Researcher: What is the target, and where is the site?

Modeller: It is a GCN5-related N-acetyltransferase from Caballeronia arvi. The site is mostly helix and loop toward the C-terminal end, with a neighbouring stretch of strand. All structures and binding outcomes here are computed predictions, not measurements.

Researcher: The target sequence is: MNLRPAEPGDLHAIRDLVAQRGLPTSDLQSNLMEGFLVAVNDAEEVVGCVGVQRFGKSALVRSLAVSPSNEKLGLGRLLLLTLEKSCFAQGVCELWLLTMNAAGFFTAAGYAPTDKDAAPAALQFTEQFASICPASARCLMKRLGPS

The starting nanobody, numbered sequentially rather than by an antibody scheme, is: QVQLVESGGGLVQAGGSLRLSCAASGRTFSIYIAGWFRQAPGKEREIVGAIWDRGVDIYYADSVRGRVTISRDYAQNTVYLQMNSLKPEDTAVYYCAAKARRKEPKDGRRKRRNYWGQGTQVTVSS

Predicted starting complex, target first:
């Protein structure tokens, strides 16, 4: 199992995995791959991913997906933790996300419920915040610090 | 009825400056987030910057940082983008965007709505 930054060639595999997990893919295009992290098995298949869109000190976490065969191996937490460390190293102080049915997972990872309208201005205009996620989606936020 | 109308675009030589304005008509809503976006031919629309009225929270994209300033006139419902040291790469259609609160007829609660202007062309010649 190897975690690495996504490459443009990973787009199809990422879209397939995200769709398999019932997450939105309509705004997933090659220009977002710079913010994605993938987990690759020994057969070089993408078995997990997570993305981020960075806006200065704030960023939007999105598209955290793990293949069903890897769900109980802690891969989702590893992907998220790795992404958080990378974001902090790049100057991100807070991470935001929207989720329909994974609030418990993110709460266990230190994210707290917050008002969607309190999100930074740049995040409010992302496709995830503006249109793709349903109004009923839960909004969570985590402050990053040295650890 | 809310409309956003951009103005101030045009042709300018590299190194020059332009000030874009975005006026909101129809004072039936309150704008709490405003932003400027641009789209060059064949490229996706990208954020230039955004400003939030609930705090001192101003974002500028890295490609324009240090060269642009977003400001608002709350009394006149107008958003500005001052652009300096313009480069040919800044050539694009520039859009104003706003997020505003309006009451919904059913229960009087406010809903968030995104509004976009029609765009104004900025062309920077070498």
């Amino acid at each position: 199992m190897n975690l690495r930054p996504a490459e443009p060639g990973d787009l199809h595999a990422i879209r397939d995995l995200v769709a398999q997990r019932g997450l939105p893919t309509s705004d997933l295009q090659s220009n977002l791959m710079e913010g994605f992290l993938v987990a690759v098995n020994d057969a070089e298949e993408v078995v997990g991913c997570v993305g981020v869109q960075r806006f200065g000190k704030s960023a939007l976490v999105r598209s955290l997906a793990v293949s069903p065969s890897n769900e109980k191996l802690g891969l989702g937490r590893l992907l998220l933790l790795t992404l958080e460390k990378s974001c902090f190293a790049q100057g991100v102080c807070e991470l935001w996300l929207l989720t329909m049915n994974a609030a418990g997972f993110f709460t266990a990872a230190g994210y707290a419920p917050t008002d969607k309208d309190a999100a930074p201005a740049a995040l409010q205009f992302t496709e995830q915040f503006a249109s793709i996620c349903p109004a009923s989606a839960r909004c969570l936020m985590k402050r990053l610090g040295p650890s | 009825q809310v409309q956003l109308v951009e103005s101030g675009g045009g042709l300018v030589q590299a190194g020059g400056s332009l000030r874009l304005s975005c006026a909101a008509s129809g004072r039936t809503f309150s704008i709490y987030i405003a932003g400027w976006f641009r789209q060059a031919p064949g490229k996706e629309r990208e954020i230039v910057g955004a400003i939030w009225d609930r705090g001192v929270d101003i974002y500028y994209a890295d490609s324009v940082r240090g060269r642009v300033t977003i400001s608002r006139d709350y009394a006149q419902n107008t958003v500005y983008l001052q652009m300096n040291s313009l480069k040919p790469e800044d050539t694009a259609v520039y859009y104003c965007a706003a997020k505003a609160r309006r009451k919904e007829p059913k229960d009087g609660r406010r809903k968030r709505r995104n509004y976009w202007g029609q765009g104004t062309q900025v062309t920077v010649s070498s």

The first trial combines I51V, W52M and D57I in the binder's CDR2. Does it enhance affinity, reduce it or leave it alone?

Modeller: It is predicted to reduce it. The mutations trim two side chains and replace an acid with a hydrophobic one. Neither the start nor this variant has a reliable placement on the target, so contacts cannot explain the drop. The start remains the running best.

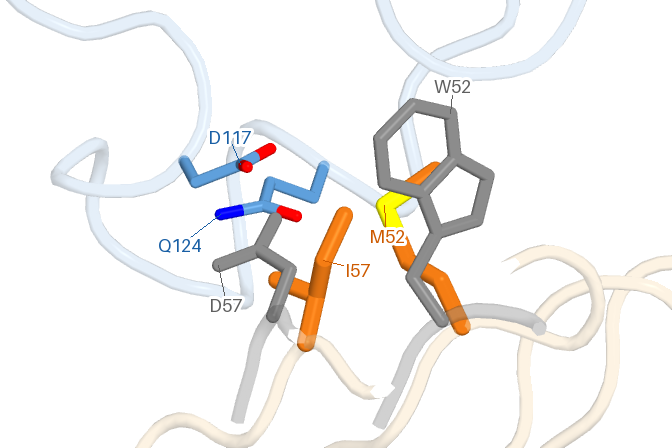
W52M and D57I near target D117 and Q124, with the old binder overlaid on the new pose, old side chains in gray, new ones in orange and target residues in blue. Only one of the repeated predictions is pictured each time, with dashes for its possible hydrogen bonds; some don't hold up in repeat predictions, and the text doesn't count them.

Researcher: Do Y59K in CDR2 and N114F in CDR3 tend to improve or spoil binding?

Modeller: They tend to spoil predicted binding. One swaps a ring for a positive charge, the other an amide for a ring. The placement stays uncertain, and neither is kept.

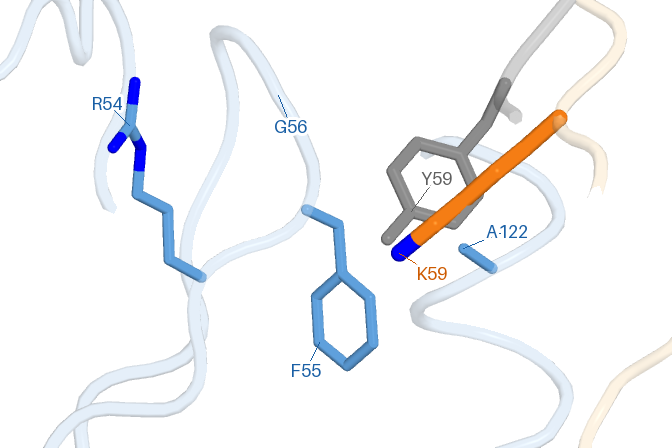
Y59K with target R54, F55, G56 and A122.

Researcher: Can D57N alone out-bind the running best?

Modeller: No, it is predicted to fall short. Removing this CDR2 charge while keeping the shape still yields no dependable interface to interpret. D57 stays.

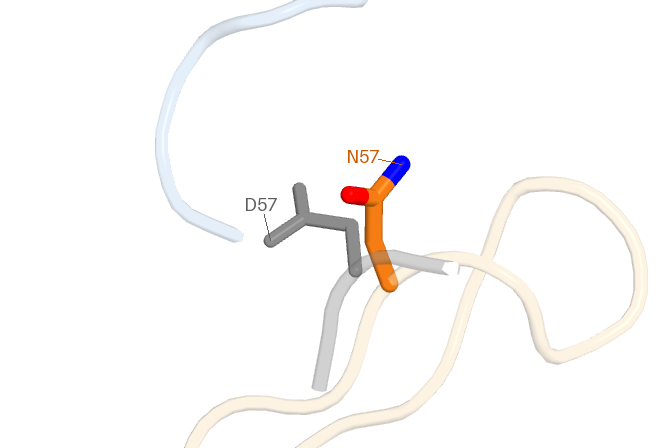
D57N with the old binder overlaid on the new pose and no target residue near enough to draw.

Researcher: Is binding preserved, improved or reduced following Y59Q in CDR2 and K99H in CDR3?

Modeller: Greatly improved, by prediction, and a defined interface appears. The binder's Q59 hydrogen-bonds to the backbone of target A121. Its H99 hydrogen-bonds to the backbone of target Q124 and rests against Q124, F125 and A130. A compact ring with polar nitrogens plausibly suits that mix of backbone and hydrophobic surface better than a long, charged lysine. The two mutations share the credit, and both enter the running best.

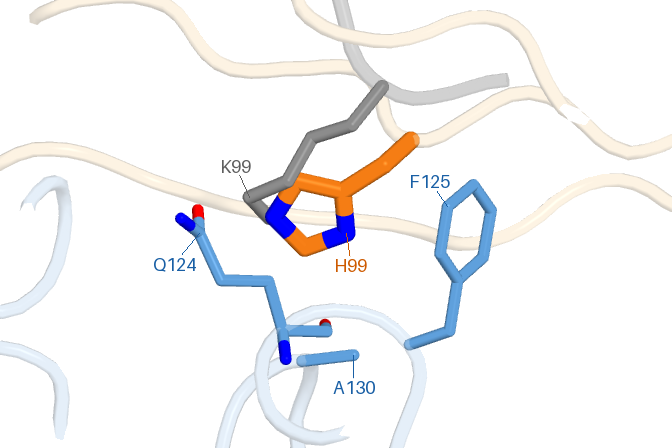
K99H with target Q124, F125 and A130.

Researcher: Determine whether binding rises after D107P in CDR3.

Modeller: No, predicted binding falls. Neither side chain at 107 keeps a lasting contact with the target, but the binder's W116 loses its contact with target F125. Proline restricts the backbone, so it may alter how the loop presents other residues. D107 stays.

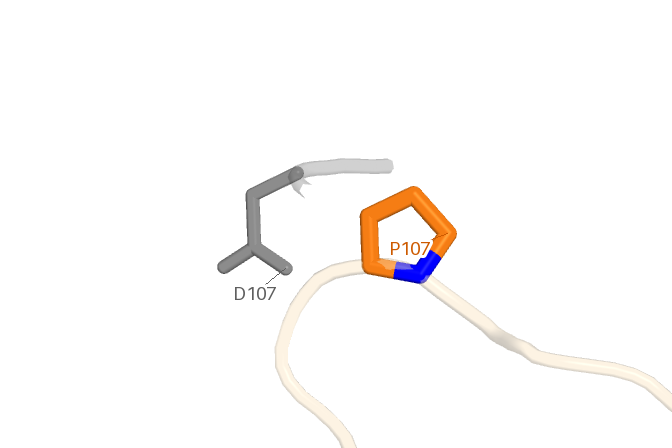
D107P with the old binder overlaid on the new pose and no target residue within drawing range.

Researcher: How would you categorise Q59W in CDR2?

Modeller: Strongly affinity-reducing, as modelled. Glutamine hydrogen-bonds to the backbone of target A121, whereas with tryptophan the whole placement becomes unreliable. The bulky double ring may not fit there. We keep Q59.

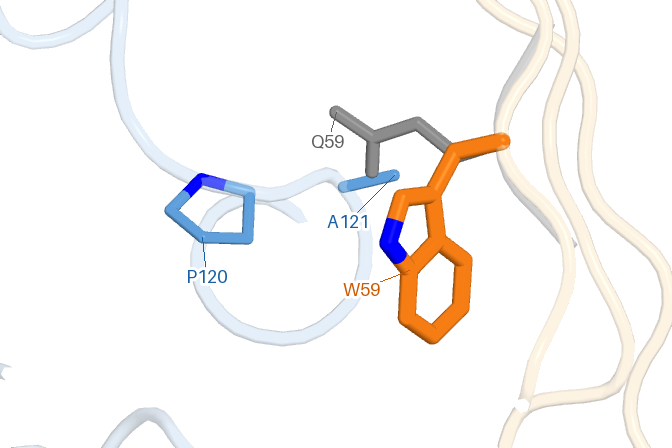
Q59W by target P120 and A121, with the variant overlaid on the earlier design's pose.

Researcher: Do R112Y, R113K and N114A, all in CDR3, tend to help or hurt?

Modeller: They are expected to hurt badly, and the defined interface disappears. In the running best, R112 forms a salt bridge with target D117, hydrogen-bonds to Q124 and lies against A130 and K116, despite the lysine's like charge. The binder's N114 touches target F125 and hydrogen-bonds to its backbone, while R113 only grazes A130. Tyrosine cannot make the salt bridge, nor alanine a side-chain hydrogen bond. Either loss could matter, and all three mutations are dropped.

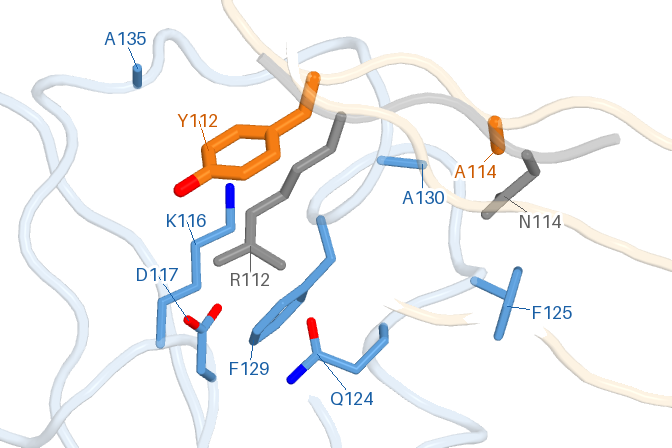
R112Y and N114A with target K116, D117, Q124, F125, F129, A130 and A135.

Researcher: Can a variant with Y32N in CDR1 and Q59Y in CDR2 out-bind the running best?

Modeller: No, it falls short in the prediction. The binder's Y32 lies against target D117, but asparagine holds no stable contact. Y59 exchanges the bond to the A121 backbone for contact with target F55 and A122. The binder also shifts: I33 gains target A121, and A50 gains A121 and F125, while I47 and W52 leave A121. H99 loses its bond to the Q124 backbone, which may be part of the cost. Neither mutation is kept.

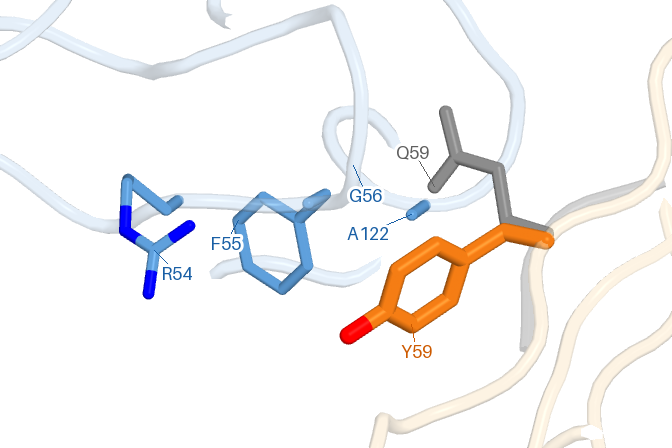
Q59Y with target R54, F55, G56 and A122, the old binder overlaid on the new pose.

Researcher: What happens to binding following A97L, at the base of CDR3?

Modeller: The prediction is sharply reduced binding. Alanine's methyl group sits against target F125, and with leucine no trustworthy placement remains. I infer that the space beside that ring is too tight for the larger side chain. A97 stays.

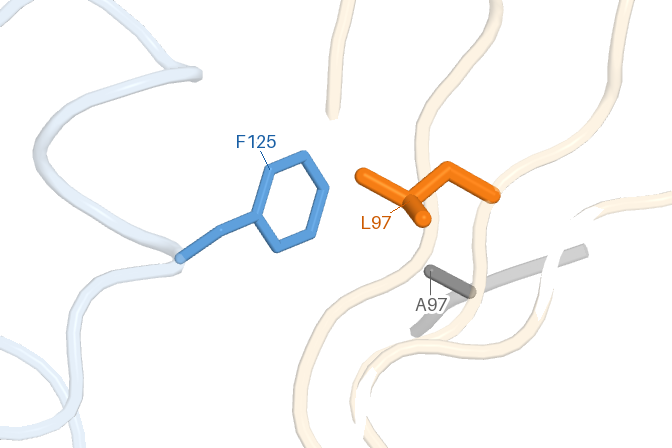
A97L with target F125.

Researcher: Does binding rise after R101I and R112K in CDR3?

Modeller: No, modelled binding falls steeply, and the binder has no settled position. Both arginines form salt bridges with target D117 in the running best. Isoleucine removes one charge, while lysine keeps the other but has less reach and fewer hydrogen-bond donors. The pairing with D117 looks important, though this cannot tell us which arginine matters more. Both are retained.

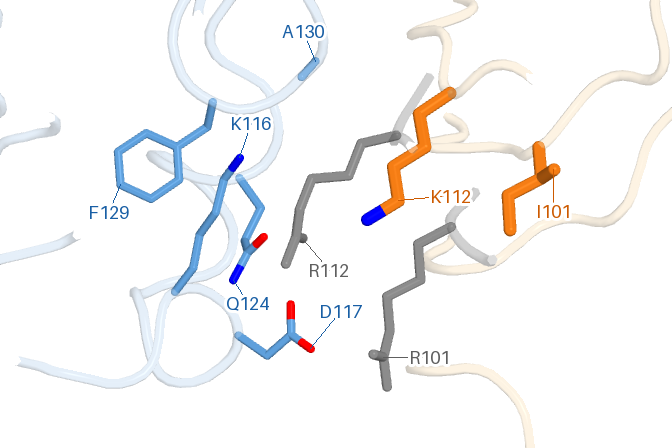
R112K and R101I with target K116, D117, Q124, F129 and A130.

Researcher: Categorise H99F with N114H, both in CDR3.

Modeller: Strongly affinity-reducing in the prediction, with no reliable interface left. H99 and N114 hydrogen-bond to the backbone of target Q124 and F125 respectively. Phenylalanine keeps a ring but cannot make that bond, and histidine is polar but shaped differently from asparagine. These backbone contacts may need exact geometry, although the two effects cannot be separated. Neither mutation is carried forward.

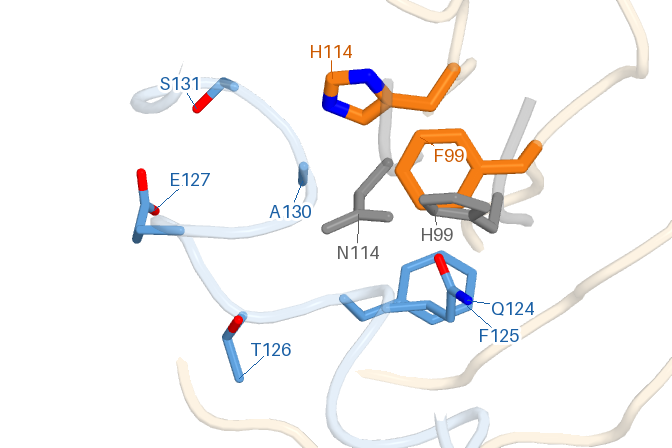
H99F and N114H with target Q124, F125, T126, E127, A130 and S131.

Researcher: Does I33L in CDR1 tend to improve or spoil binding?

Modeller: It is predicted to spoil it severely. Isoleucine nestles against target Q124 and F125, and with leucine the placement becomes uncertain. The two are equal in size and both hydrophobic, so the position of the branch probably matters in this design. I33 stays.

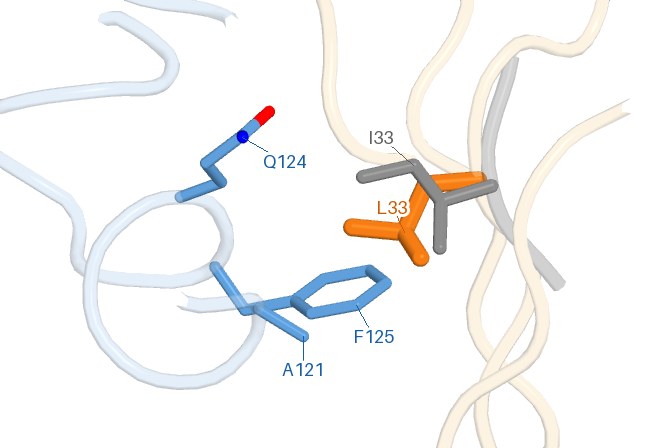
I33L with target A121, Q124 and F125.

Researcher: Can A98Y in CDR3 out-bind the running best?

Modeller: Yes, it is predicted to. Alanine and tyrosine both merely brush target F125, so the contacts do not explain the gain. The ring might support the binder's own loop, but that is conjecture. Y98 joins the running best.

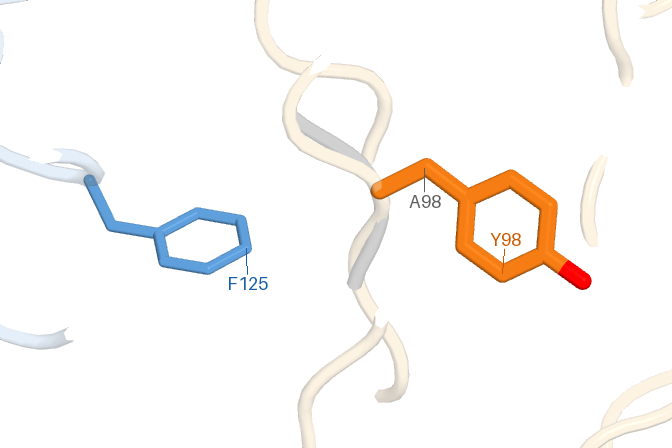
A98Y with target F125.

Researcher: Is binding preserved, improved or reduced following R109Q in CDR3?

Modeller: Improved, as computed. Arginine lies against target A135 and S136, whereas glutamine keeps only S136. Elsewhere, the binder's N114 gains a hydrogen bond to target E127. The arginine has no salt bridge to lose, and a shorter, neutral side chain may let the loop settle more favorably. Q109 is carried forward.

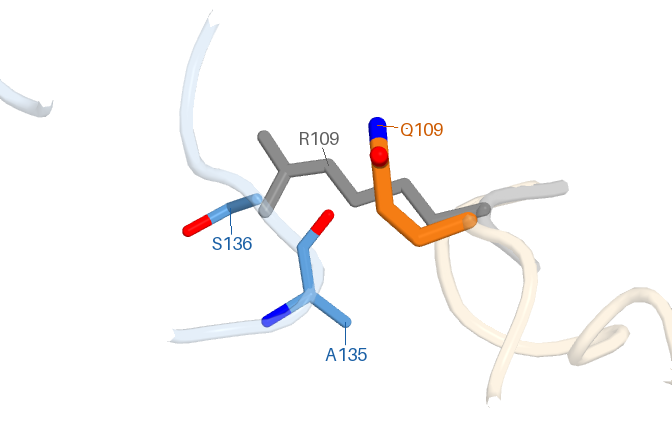
R109Q with target A135 and S136.

Researcher: Determine whether binding rises after I33L in CDR1, A50G in CDR2 and Q109S in CDR3.

Modeller: No, it is expected to fall. This time L33 keeps target Q124 and F125 and adds A121, so leucine can be accommodated in some settings. G50, like alanine, only skims target A121. S109 gives up S136 for a faint touch on A135, and the binder's R112 loses its hydrogen bond to target Q124. Those losses may outweigh the added contact, but no single mutation can be blamed. The running best is unchanged.

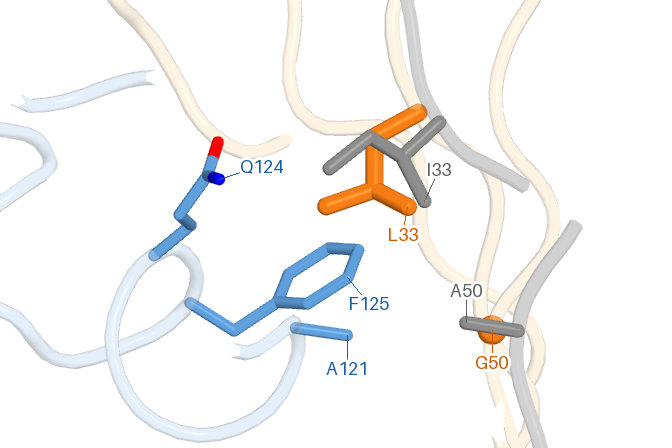
I33L and A50G with target A121, Q124 and F125.

Researcher: How would you categorise Y32V in CDR1 with W52N and Q59Y in CDR2?

Modeller: Affinity-enhancing, by prediction. V32 gives up the contact with target D117, and N52 only grazes A121, where tryptophan rested. Y59 again trades its backbone bond for target F55 and A122. The binder's A50 gains A121 and F125, and framework E44 reaches target N31. Meanwhile, the contacts of I47 with A121, Q109 with S136 and N114 with E127 are lost.

Unlike in the earlier Q59Y trial, H99 keeps its bond to the Q124 backbone. A smaller residue at 52 may help the binder seat itself with tyrosine at 59, but positions 32, 98 and 109 also differ between those variants. All three mutations are kept.

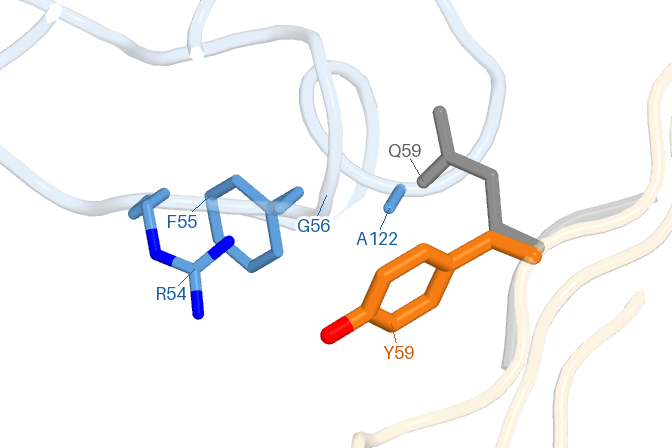
Q59Y beside target R54, F55, G56 and A122, with the old binder overlaid on the new pose.

Researcher: Which design is best overall?

Modeller: The one from that trial: QVQLVESGGGLVQAGGSLRLSCAASGRTFSIVIAGWFRQAPGKEREIVGAINDRGVDIYYADSVRGRVTISRDYAQNTVYLQMNSLKPEDTAVYYCAYHARRKEPKDGQRKRRNYWGQGTQVTVSS

It differs from the start by Y32V, W52N, A98Y, K99H and R109Q, with position 59 back at tyrosine. Its interface is confidently modelled, and its predicted binding is far better than the start's.

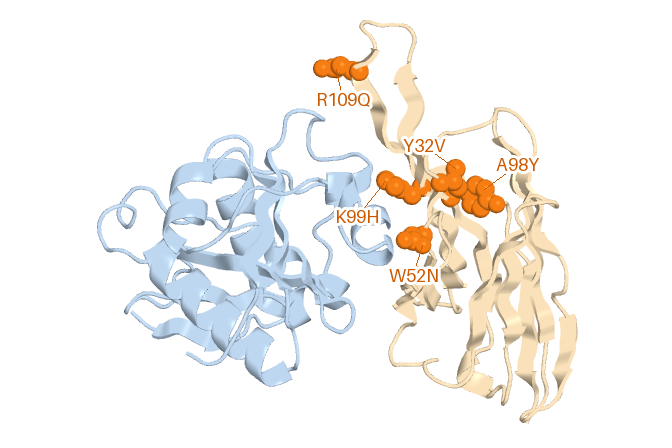
The whole final complex, with the target pale blue, the binder pale orange and side chains that differ from the start as orange spheres.

Researcher: What does this target want from a binder?

Modeller: The predictions favor a close hydrophobic fit around target F125, supplied by the binder's I33, F37, A50 and A97, with I47 and Y59 covering target F55 and A122. They also favor polar side chains that reach the target's backbone: binder D57 to A121, H99 to Q124 and N114 to F125. Charges pair up as well, with binder R101 and R112 meeting target D117, and D62 meeting target R54, although the framework contacts go untested. Tyrosine at 98 and glutamine rather than arginine at 109 are favored for less evident reasons.

The predictions argue against leucine at 97 or 33, tryptophan at 59, proline at 107, and combinations that replace the D117-facing arginines or the backbone-bonding H99 and N114. Extra contacts alone do not guarantee a gain, and the favored designs keep that polar network around a snugly held F125.